# Minibinder interactions with a HAD superfamily hydrolase

The target was a phosphoglycolate phosphatase-like HAD superfamily hydrolase from Saccharothrix: MVTVVLDIDGTLLLSVRQHQAALVRAYAHFPVPVVTGGWDRFRHHTDSGILDELFEAGVGRGVSPEELARLDSLLTEYFGEELARDPLEEVPGAARLIAELSESDSCTAVVATGGMAGVTAMKLAHLGPAAEKFPVVTASDHLSRVEIVAAAVGRAAHERAVSVGDGAWDAEAAAALGLPFVGIGPDPGRFQGTAVRVDPDLAVLGCADLVALAGGAS

The starting 69-residue minibinder had this sequence: GYTPEEELESLLEIAETFQKRSAELMKTAPPENRPRLRAIINESLAFLFERREEVASGGDPELYDRFFR

Predicted structure:
């Protein structure tokens, strides 16, 4: 059995644009610096971790649980508004891969995302009932992507795992945990040679490939 | 998706919020955090400016002037 750790934004859904727009709007409600880009320069590359860093810089303390609950609420509202005018599209092959994983005797899928719980639920609902049944770890659970991915691996507790994502930070989290990483996107250079495989989308990748690429989970 | 007009309006609103928030934070943030805070502000300004240029380059110059005069 292999644990397949799946990212959402840019991996299963073409949702980065809508998510970032909602996030900028949500962060503006806090007494923190306005962020318009440069996401890759934050420590954690998660909705909660970025806000925590912004609070440290602007206020001199970390984000509170109440402030994180408010972020979740605001982000859910704004993401819904962004979707009303800019609907979600799936990454090619996402529906096929989700169906294959939900029916697999060799793979257990676990979702690991830098998004808050509310927007994550909306994204999984868009992807359909099979995706909604996958165990999920979100930025509501942990500030750092490494913690989110580690917790996702622990949910299935299999001896072998593989991580699938589209960002340099996904590859970095996998490397930190000693996990093989499959990169999704048009630019293999994004992963700086750390991915064991890079595909432009999900049209080809299947459970058999993931089993072959998987390695020991720490 | 966003029309060019909607995107320019959104950028103007973001720019106004950015200006007000940055000024307030430079007054109220802990003094020891000012270098880090200024770095974040400068990065956000650079991305905001870069985004304005992208929209202006692909959009109507008259719309650009309306929002960024």
């Amino acid at each position: 059995m292999v644990t397949v750790v799946l990212d959402i934004d840019g991996t299963l859904l073409l949702s980065v644009r809508q998510h970032q727009a909602a996030l900028v709007r949500a962060y503006a409600h806090f007494p923190v610096p306005v962020v318009t880009g440069g996401w890759d320069r934050f420590r954690h590359h998660t909705d909660s971790g970025i806000l925590d860093e912004l609070f440290e810089a602007g206020v001199g303390r970390g984000v509170s649980p109440e402030e994180l609950a408010r972020l979740d609420s605001l982000l859910t509202e704004y993401f819904g508004e962004e979707l009303a005018r800019d609907p979600l599209e799936e990454v090619p092959g996402a529906a096929r891969l989700i169906a294959e994983l939900s029916e697999s005797d060799s793979c257990t899928a676990v979702v690991a995302t830098g998004g808050m719980a509310g927007v994550t639920a909306m994204k999984l609902a868009h992807l359909g009932p099979a995706a909604e049944k996958f165990p999920v770890v979100t930025a509501s659970d942990h500030l750092s992507r490494v913690e989110i991915v580690a917790a996702a691996v622990g949910r299935a507790a299999h001896e072998r795992a593989v991580s699938v994502g589209d960002g340099a930070w996904d590859a970095e989290a996998a490397a930190a945990l000693g996990l093989p990483f499959v990169g999704i996107g048009p630019d293999p250079g994004r992963f700086q040679g750390t991915a064991v495989r890079v595909d432009p989308d999900l049209a080809v990748l299947g459970c058999a490939d993931l089993v072959a690429l998987a390695g020991g989970a720490s | 998706g966003y029309t060019p007009e909607e995107e320019l309006e959104s950028l103007l609103e973001i720019a106004e919020t950015f200006q007000k928030r940055s000024a307030e934070l430079m007054k109220t943030a802990p003094p020891e955090n000012r270098p880090r805070l200024r770095a974040i502000i400068n990065e956000s300004l650079a991305f905001l400016f870069e985004r304005r240029e992208e929209v202006a380059s692909g959009g109507d110059p008259e719309l650009y002037d309306r929002f960024f005069r």

The site centred on a target loop running from Phe30 to Gly38, with Arg41, the Glu53 to Gly60 stretch and Arg85 around it. The binder met it mainly through its first two helices and the loop joining them. All structures came from modelling, and their effects on binding were computed rather than measured. Each design was compared with the parent sequence, the best one up to that point. Mutated positions always belong to the binder.

## The two interface helices

The first design changed isoleucine 14 to valine, leucine 25 to lysine, arginine 36 to lysine and glutamate 43 to asparagine. Ile14 had only grazed the target, whereas Leu25 lay against target Val32, Pro33 and Gly58. Arg36 and Glu43 formed salt bridges with target Glu53 and Arg41, respectively. Predicted binding was greatly reduced, and no reliable pose emerged. Placing a charge on a nonpolar patch and removing a salt bridge were both plausible causes.

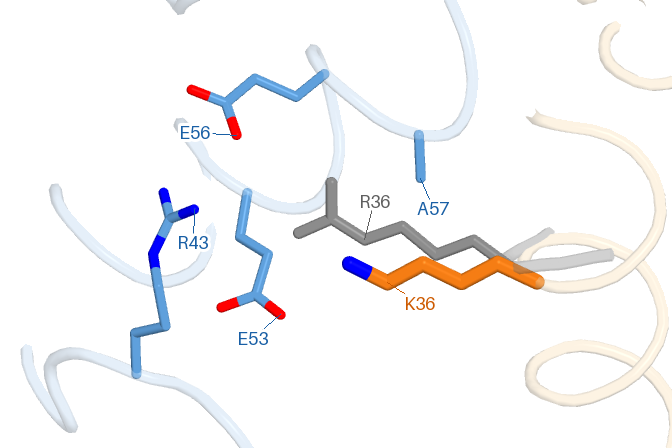
Arginine 36 to lysine, overlaid on the earlier pose, with the old side chain in gray, the new one in orange and target Arg43, Glu53, Glu56 and Ala57 in blue. Here and below, any dashes link polar atoms that lie close in one sampled model; a bond that most other predictions lack is treated as absent in the text.

The next design combined asparagine 33 to serine, arginine 36 to tyrosine, glutamate 43 to arginine and phenylalanine 47 to arginine. Asn33 had hydrogen-bonded to the backbone of target Glu56, and Phe47 had covered target Gly37 and Gly38. The modelled interaction became much weaker, leaving the binder's placement uncertain. Neither original salt bridge could survive these mutations, and an arginine at 43 would probably repel target Arg41.

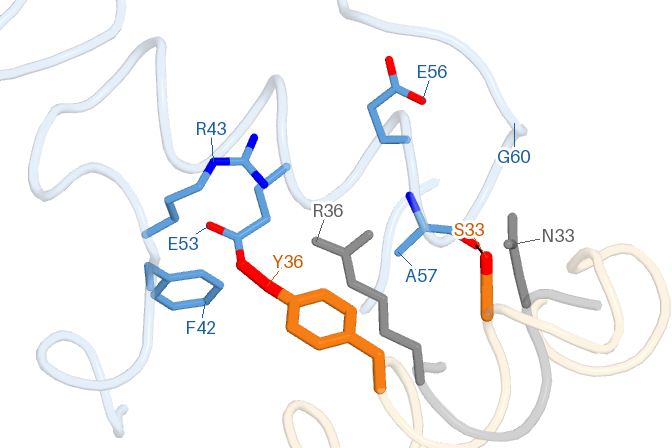
Arginine 36 to tyrosine and asparagine 33 to serine, with target Arg43, Glu53, Glu56 and Ala57.

Isoleucine 14 to valine was then joined by arginine 21 to phenylalanine, phenylalanine 47 to isoleucine and leucine 48 to valine. Arg21 had hydrogen-bonded to the target backbone at Ala28, Phe30 and Val32, while Leu48 only brushed target Thr36. Predicted affinity decreased sharply, and no dependable complex was obtained. Phenylalanine cannot donate side-chain hydrogen bonds, which made position 21 a likely contributor.

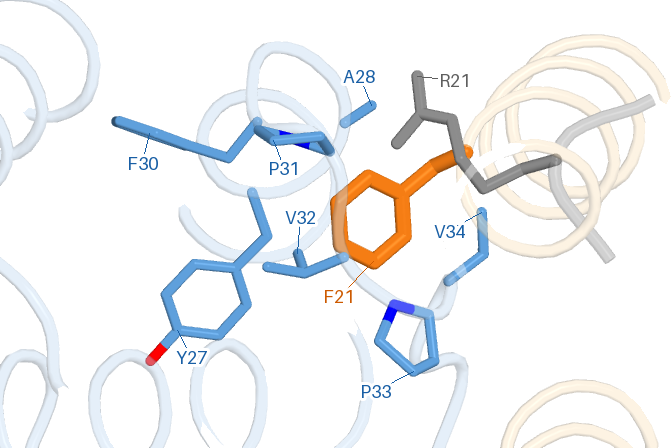
Arginine 21 to phenylalanine, overlaid on the earlier pose, with target Ala28, Phe30, Val32 and Val34.

Another design carried alanine 29 to arginine, glutamate 43 to asparagine and leucine 48 to valine. Ala29, in the connecting loop, had rested on target Gly58. The set was predicted to destabilize the complex severely, and its pose was unresolved. Crowding by the long arginine or loss of the Glu43 salt bridge may have been responsible.

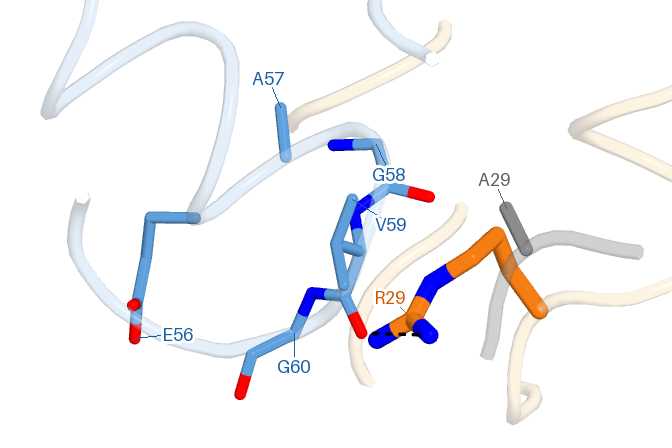
Alanine 29 to arginine, with the target segment from Glu56 to Gly60.

## The first helix and its neighbours

Threonine 17 to leucine was tested alone. The threonine had made marginal contact with target Ala28 and Val34. Predicted binding improved, and this design became the parent sequence. Leu17 packed against both residues, suggesting that a longer, nonpolar side chain filled space that threonine had left open.

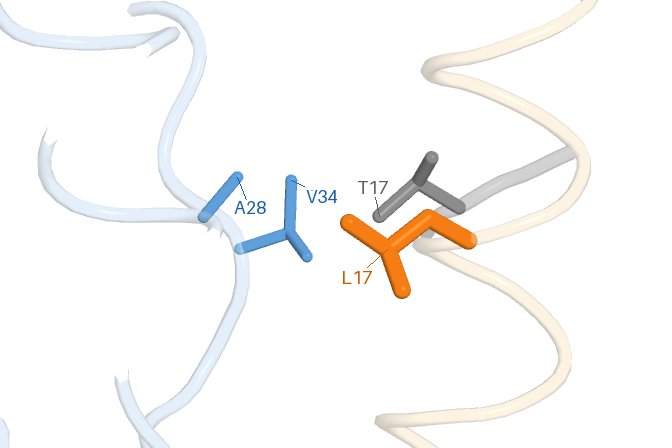
Threonine 17 to leucine, with target Ala28 and Val34.

Serine 10 to aspartate altered a position with no persistent target contact. The mutation was predicted to be neutral and was not retained. Asp10 formed a salt bridge with target Arg85, and binder Asn33 and Arg36 gained contacts with target Ala57. An exposed ion pair may barely repay the cost of displacing water.

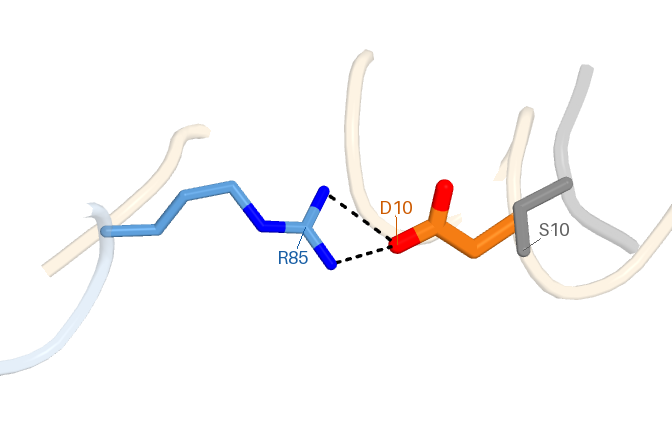
Serine 10 to aspartate, with target Arg85.

The following design changed tyrosine 2 to phenylalanine, phenylalanine 18 to tyrosine, arginine 21 to phenylalanine and leucine 48 to glycine. Tyr2 had hydrogen-bonded to target Glu82 and leaned on Arg85. Phe18 and Leu48 had touched target Val34 and Thr36, respectively, and Arg21 still held the loop backbone. Predicted affinity fell steeply, with no trustworthy pose. The hydrogen-bond donor at 21 was again missing, although glycine could also have loosened the second helix.

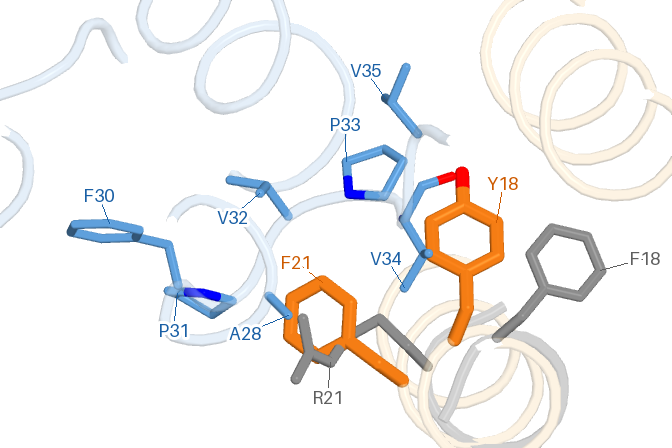
Arginine 21 to phenylalanine and phenylalanine 18 to tyrosine, overlaid on the earlier pose, with target Ala28 and Phe30 to Val35.

Leucine 17 to methionine replaced the side chain that spanned target Ala28 and Val34. The modelled interaction weakened, so leucine stayed. Met17 kept the Ala28 contact but lost Val34, implying that leucine's branched shape mattered as well as its hydrophobicity.

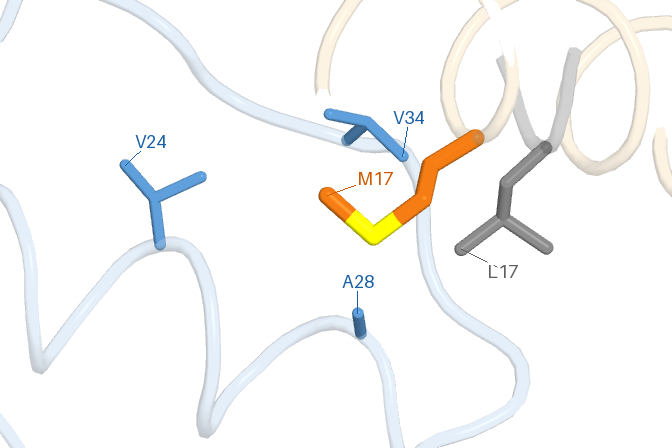
Leucine 17 to methionine, with target Val24, Ala28 and Val34.

Glycine 1 to aspartate, phenylalanine 18 to threonine, asparagine 33 to valine and arginine 69 to glutamate were introduced together. Gly1 had shared a backbone hydrogen bond with target Arg85, and Arg69 had no lasting partner. Phe18 had met target Val34, and Asn33 target Glu56 and Ala57. The combination was predicted to be strongly deleterious and gave no credible binding mode. Threonine may have covered Val34 poorly, and valine could not replace asparagine's hydrogen bond.

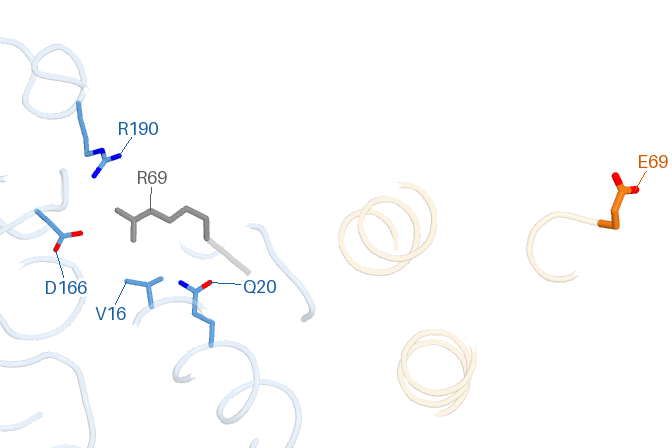
Arginine 69 to glutamate, with target Val16, Gln20, Asp166 and Arg190.

A further design made the mutations phenylalanine 18 to tryptophan, leucine 25 to phenylalanine and alanine 29 to methionine. Phe18 had sat on target Val34 and Leu25 on target Val32, Pro33 and Gly58, while Ala29 now just skimmed the surface. Predicted binding was far poorer, and the binder could not be placed with confidence. Every side chain had grown, so overpacking was a reasonable explanation.

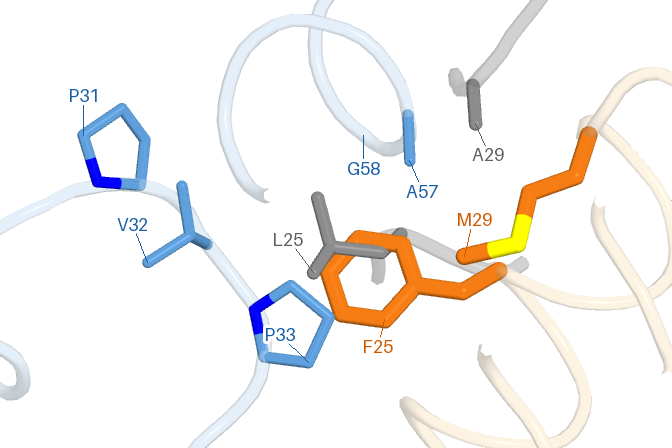
Leucine 25 to phenylalanine and alanine 29 to methionine, with target Val32, Pro33, Ala57 and Gly58.

## Contacts along the target's central loop

Phenylalanine 18 to methionine was paired with asparagine 33 to serine. The old residues had contacted target Val34 and target Glu56 and Ala57, respectively. Predicted affinity increased, and both mutations entered the parent sequence. Met18 remained against Val34, while Ser33 hydrogen-bonded to the backbone of Ala57 instead of Glu56. Binder Leu37 also reached Ala57, although Leu17 lost target Ala28. The slimmer side chains may have let the helices settle better, but their effects were not separated. Ser33 had also appeared in the second design, whose loss therefore probably arose from its other mutations.

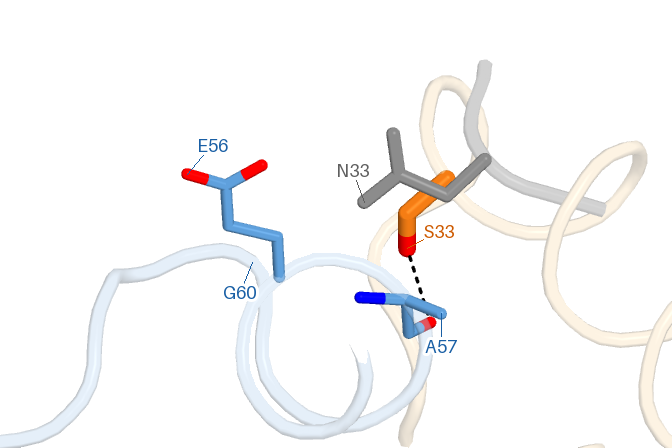
Asparagine 33 to serine, with target Glu56, Ala57 and Gly60.

Next came arginine 21 to lysine, phenylalanine 47 to serine and phenylalanine 68 to tyrosine. Arg21 had bound the loop backbone, Phe47 had lain over target Gly37 and Gly38, and the backbone of Phe68 had hydrogen-bonded to target Gln20. Together the mutations were predicted to stabilize the complex, and they were carried forward. Lys21 preserved the backbone hydrogen bonds, whereas Tyr68 made only slight contact with Gln20. Ser47 hydrogen-bonded to the backbone of target Thr36, and binder Ser44 gained contacts with target Val35 and Thr36. Removing the ring at 47 possibly allowed a closer, more polar fit, though no design tested that alone.

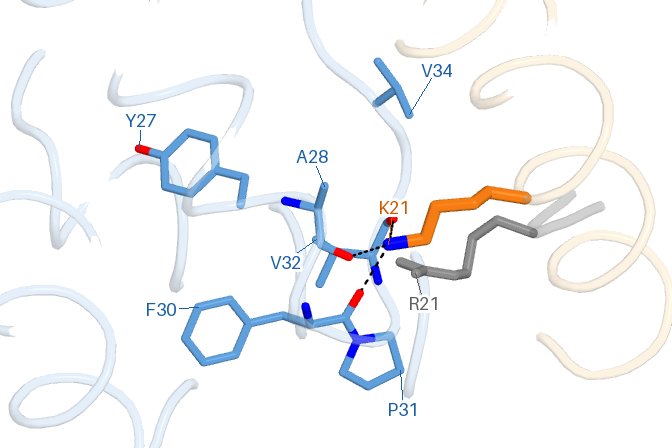
Arginine 21 to lysine, with target Ala28, Phe30, Val32 and Val34.

## The edges of the interface

Tyrosine 2 to proline, serine 10 to aspartate, glutamine 19 to glutamate and arginine 52 to methionine formed the next design. Of the old residues, only Tyr2 had engaged the target, through packing and hydrogen bonding at Arg85. The modelled interaction grew stronger, making this the new parent sequence. Pro2 lay against target Asp86 and Asp10 paired with Arg85, while Glu19 and Met52 had no consistent partners. Because Asp10 alone had been neutral earlier, the gain likely involved the other mutations, but the contacts did not show how.

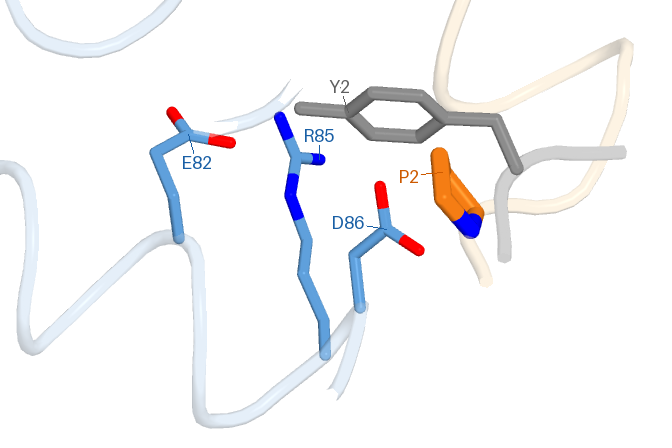
Tyrosine 2 to proline, with target Glu82, Arg85 and Asp86.

Leucine 17 to glutamine was combined with glutamate 43 to lysine and tyrosine 68 to leucine. Leu17 had packed against target Val34, Glu43 had contacted target Gly38 and paired with Arg41, and Tyr68 had met target Arg17 and Gln20. Predicted binding dropped markedly, and the design was set aside. Gln17 and Leu68 lost hold of the target, and Lys43 stayed beside Arg41 without a salt bridge. Binder Pro2 and Asp10 also lost their partners, while Arg36 shifted towards target Glu56 and the like-charged Arg43. Lost packing and charge repulsion probably both contributed.

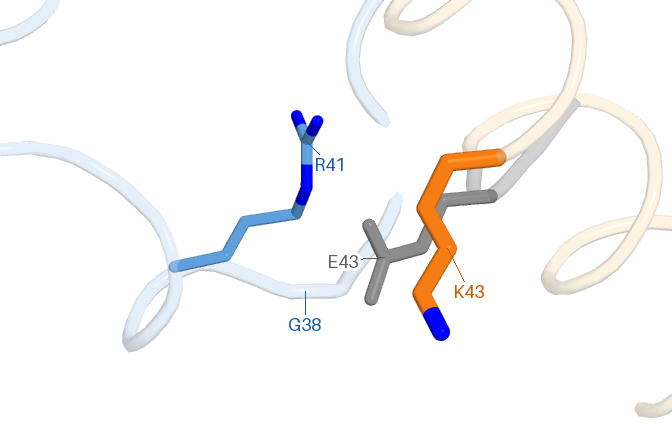
Glutamate 43 to lysine, with target Gly38 and Arg41.

Arginine 36 to aspartate was tested with tyrosine 64 to aspartate. Arg36 had paired with target Glu53 and hydrogen-bonded to the Arg41 backbone, while Tyr64 had packed against and hydrogen-bonded to target Arg17. Predicted affinity decreased, and the parent sequence was kept. Asp36 scarcely reached Arg41, Asp64 made no stable contact, and binder Pro30, Ser33 and Leu37 lost contacts around target Ala57 and Gly60. The aspartates were probably too short, and Asp36 also had the same charge as Glu53.

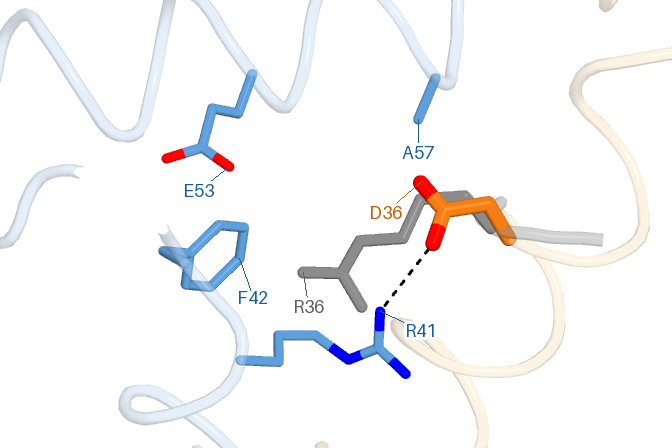
Arginine 36 to aspartate, with target Arg41, Phe42, Glu53 and Ala57.

## The complete interface

The best design was the one that introduced Pro2, Asp10, Glu19 and Met52, on top of Leu17, Met18, Lys21, Ser33, Ser47 and Tyr68. Its modelled interface was confident, and its predicted binding was far stronger than that of the starting design.

Its sequence was: GPTPEEELEDLLEIAELMEKKSAELMKTAPPESRPRLRAIINESLASLFERMEEVASGGDPELYDRFYR

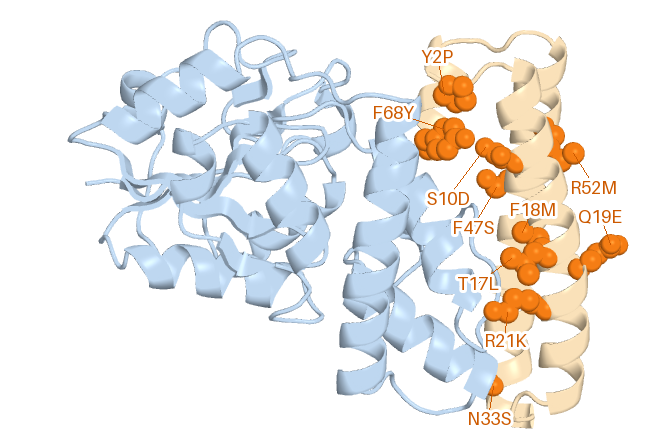
The whole final complex, with the target in pale blue, the binder in pale orange and side chains that differ from the start as orange spheres.

The predictions favored moderately sized nonpolar side chains along the target's central loop: Leu17 and Met18 against target Val34, and Leu25, Leu37 and Ile40 around target Pro33. Leucine at 17 was the only gain traced to a single mutation. The target's exposed backbone suited hydrogen-bond donors, with lysine or arginine at binder position 21 and serines at 33, 44 and 47. Binder Arg36 and Glu43 complemented target Glu53 and Arg41, and Tyr64 and Tyr68 lay against target Arg17.

The predictions disfavored methionine or polar residues at 17, phenylalanine at 21, larger side chains at 18, 25 and 29, and replacement of Arg36 or Glu43. Apart from methionine and threonine at 17, these warnings came from combined mutations and apply less certainly to any one position.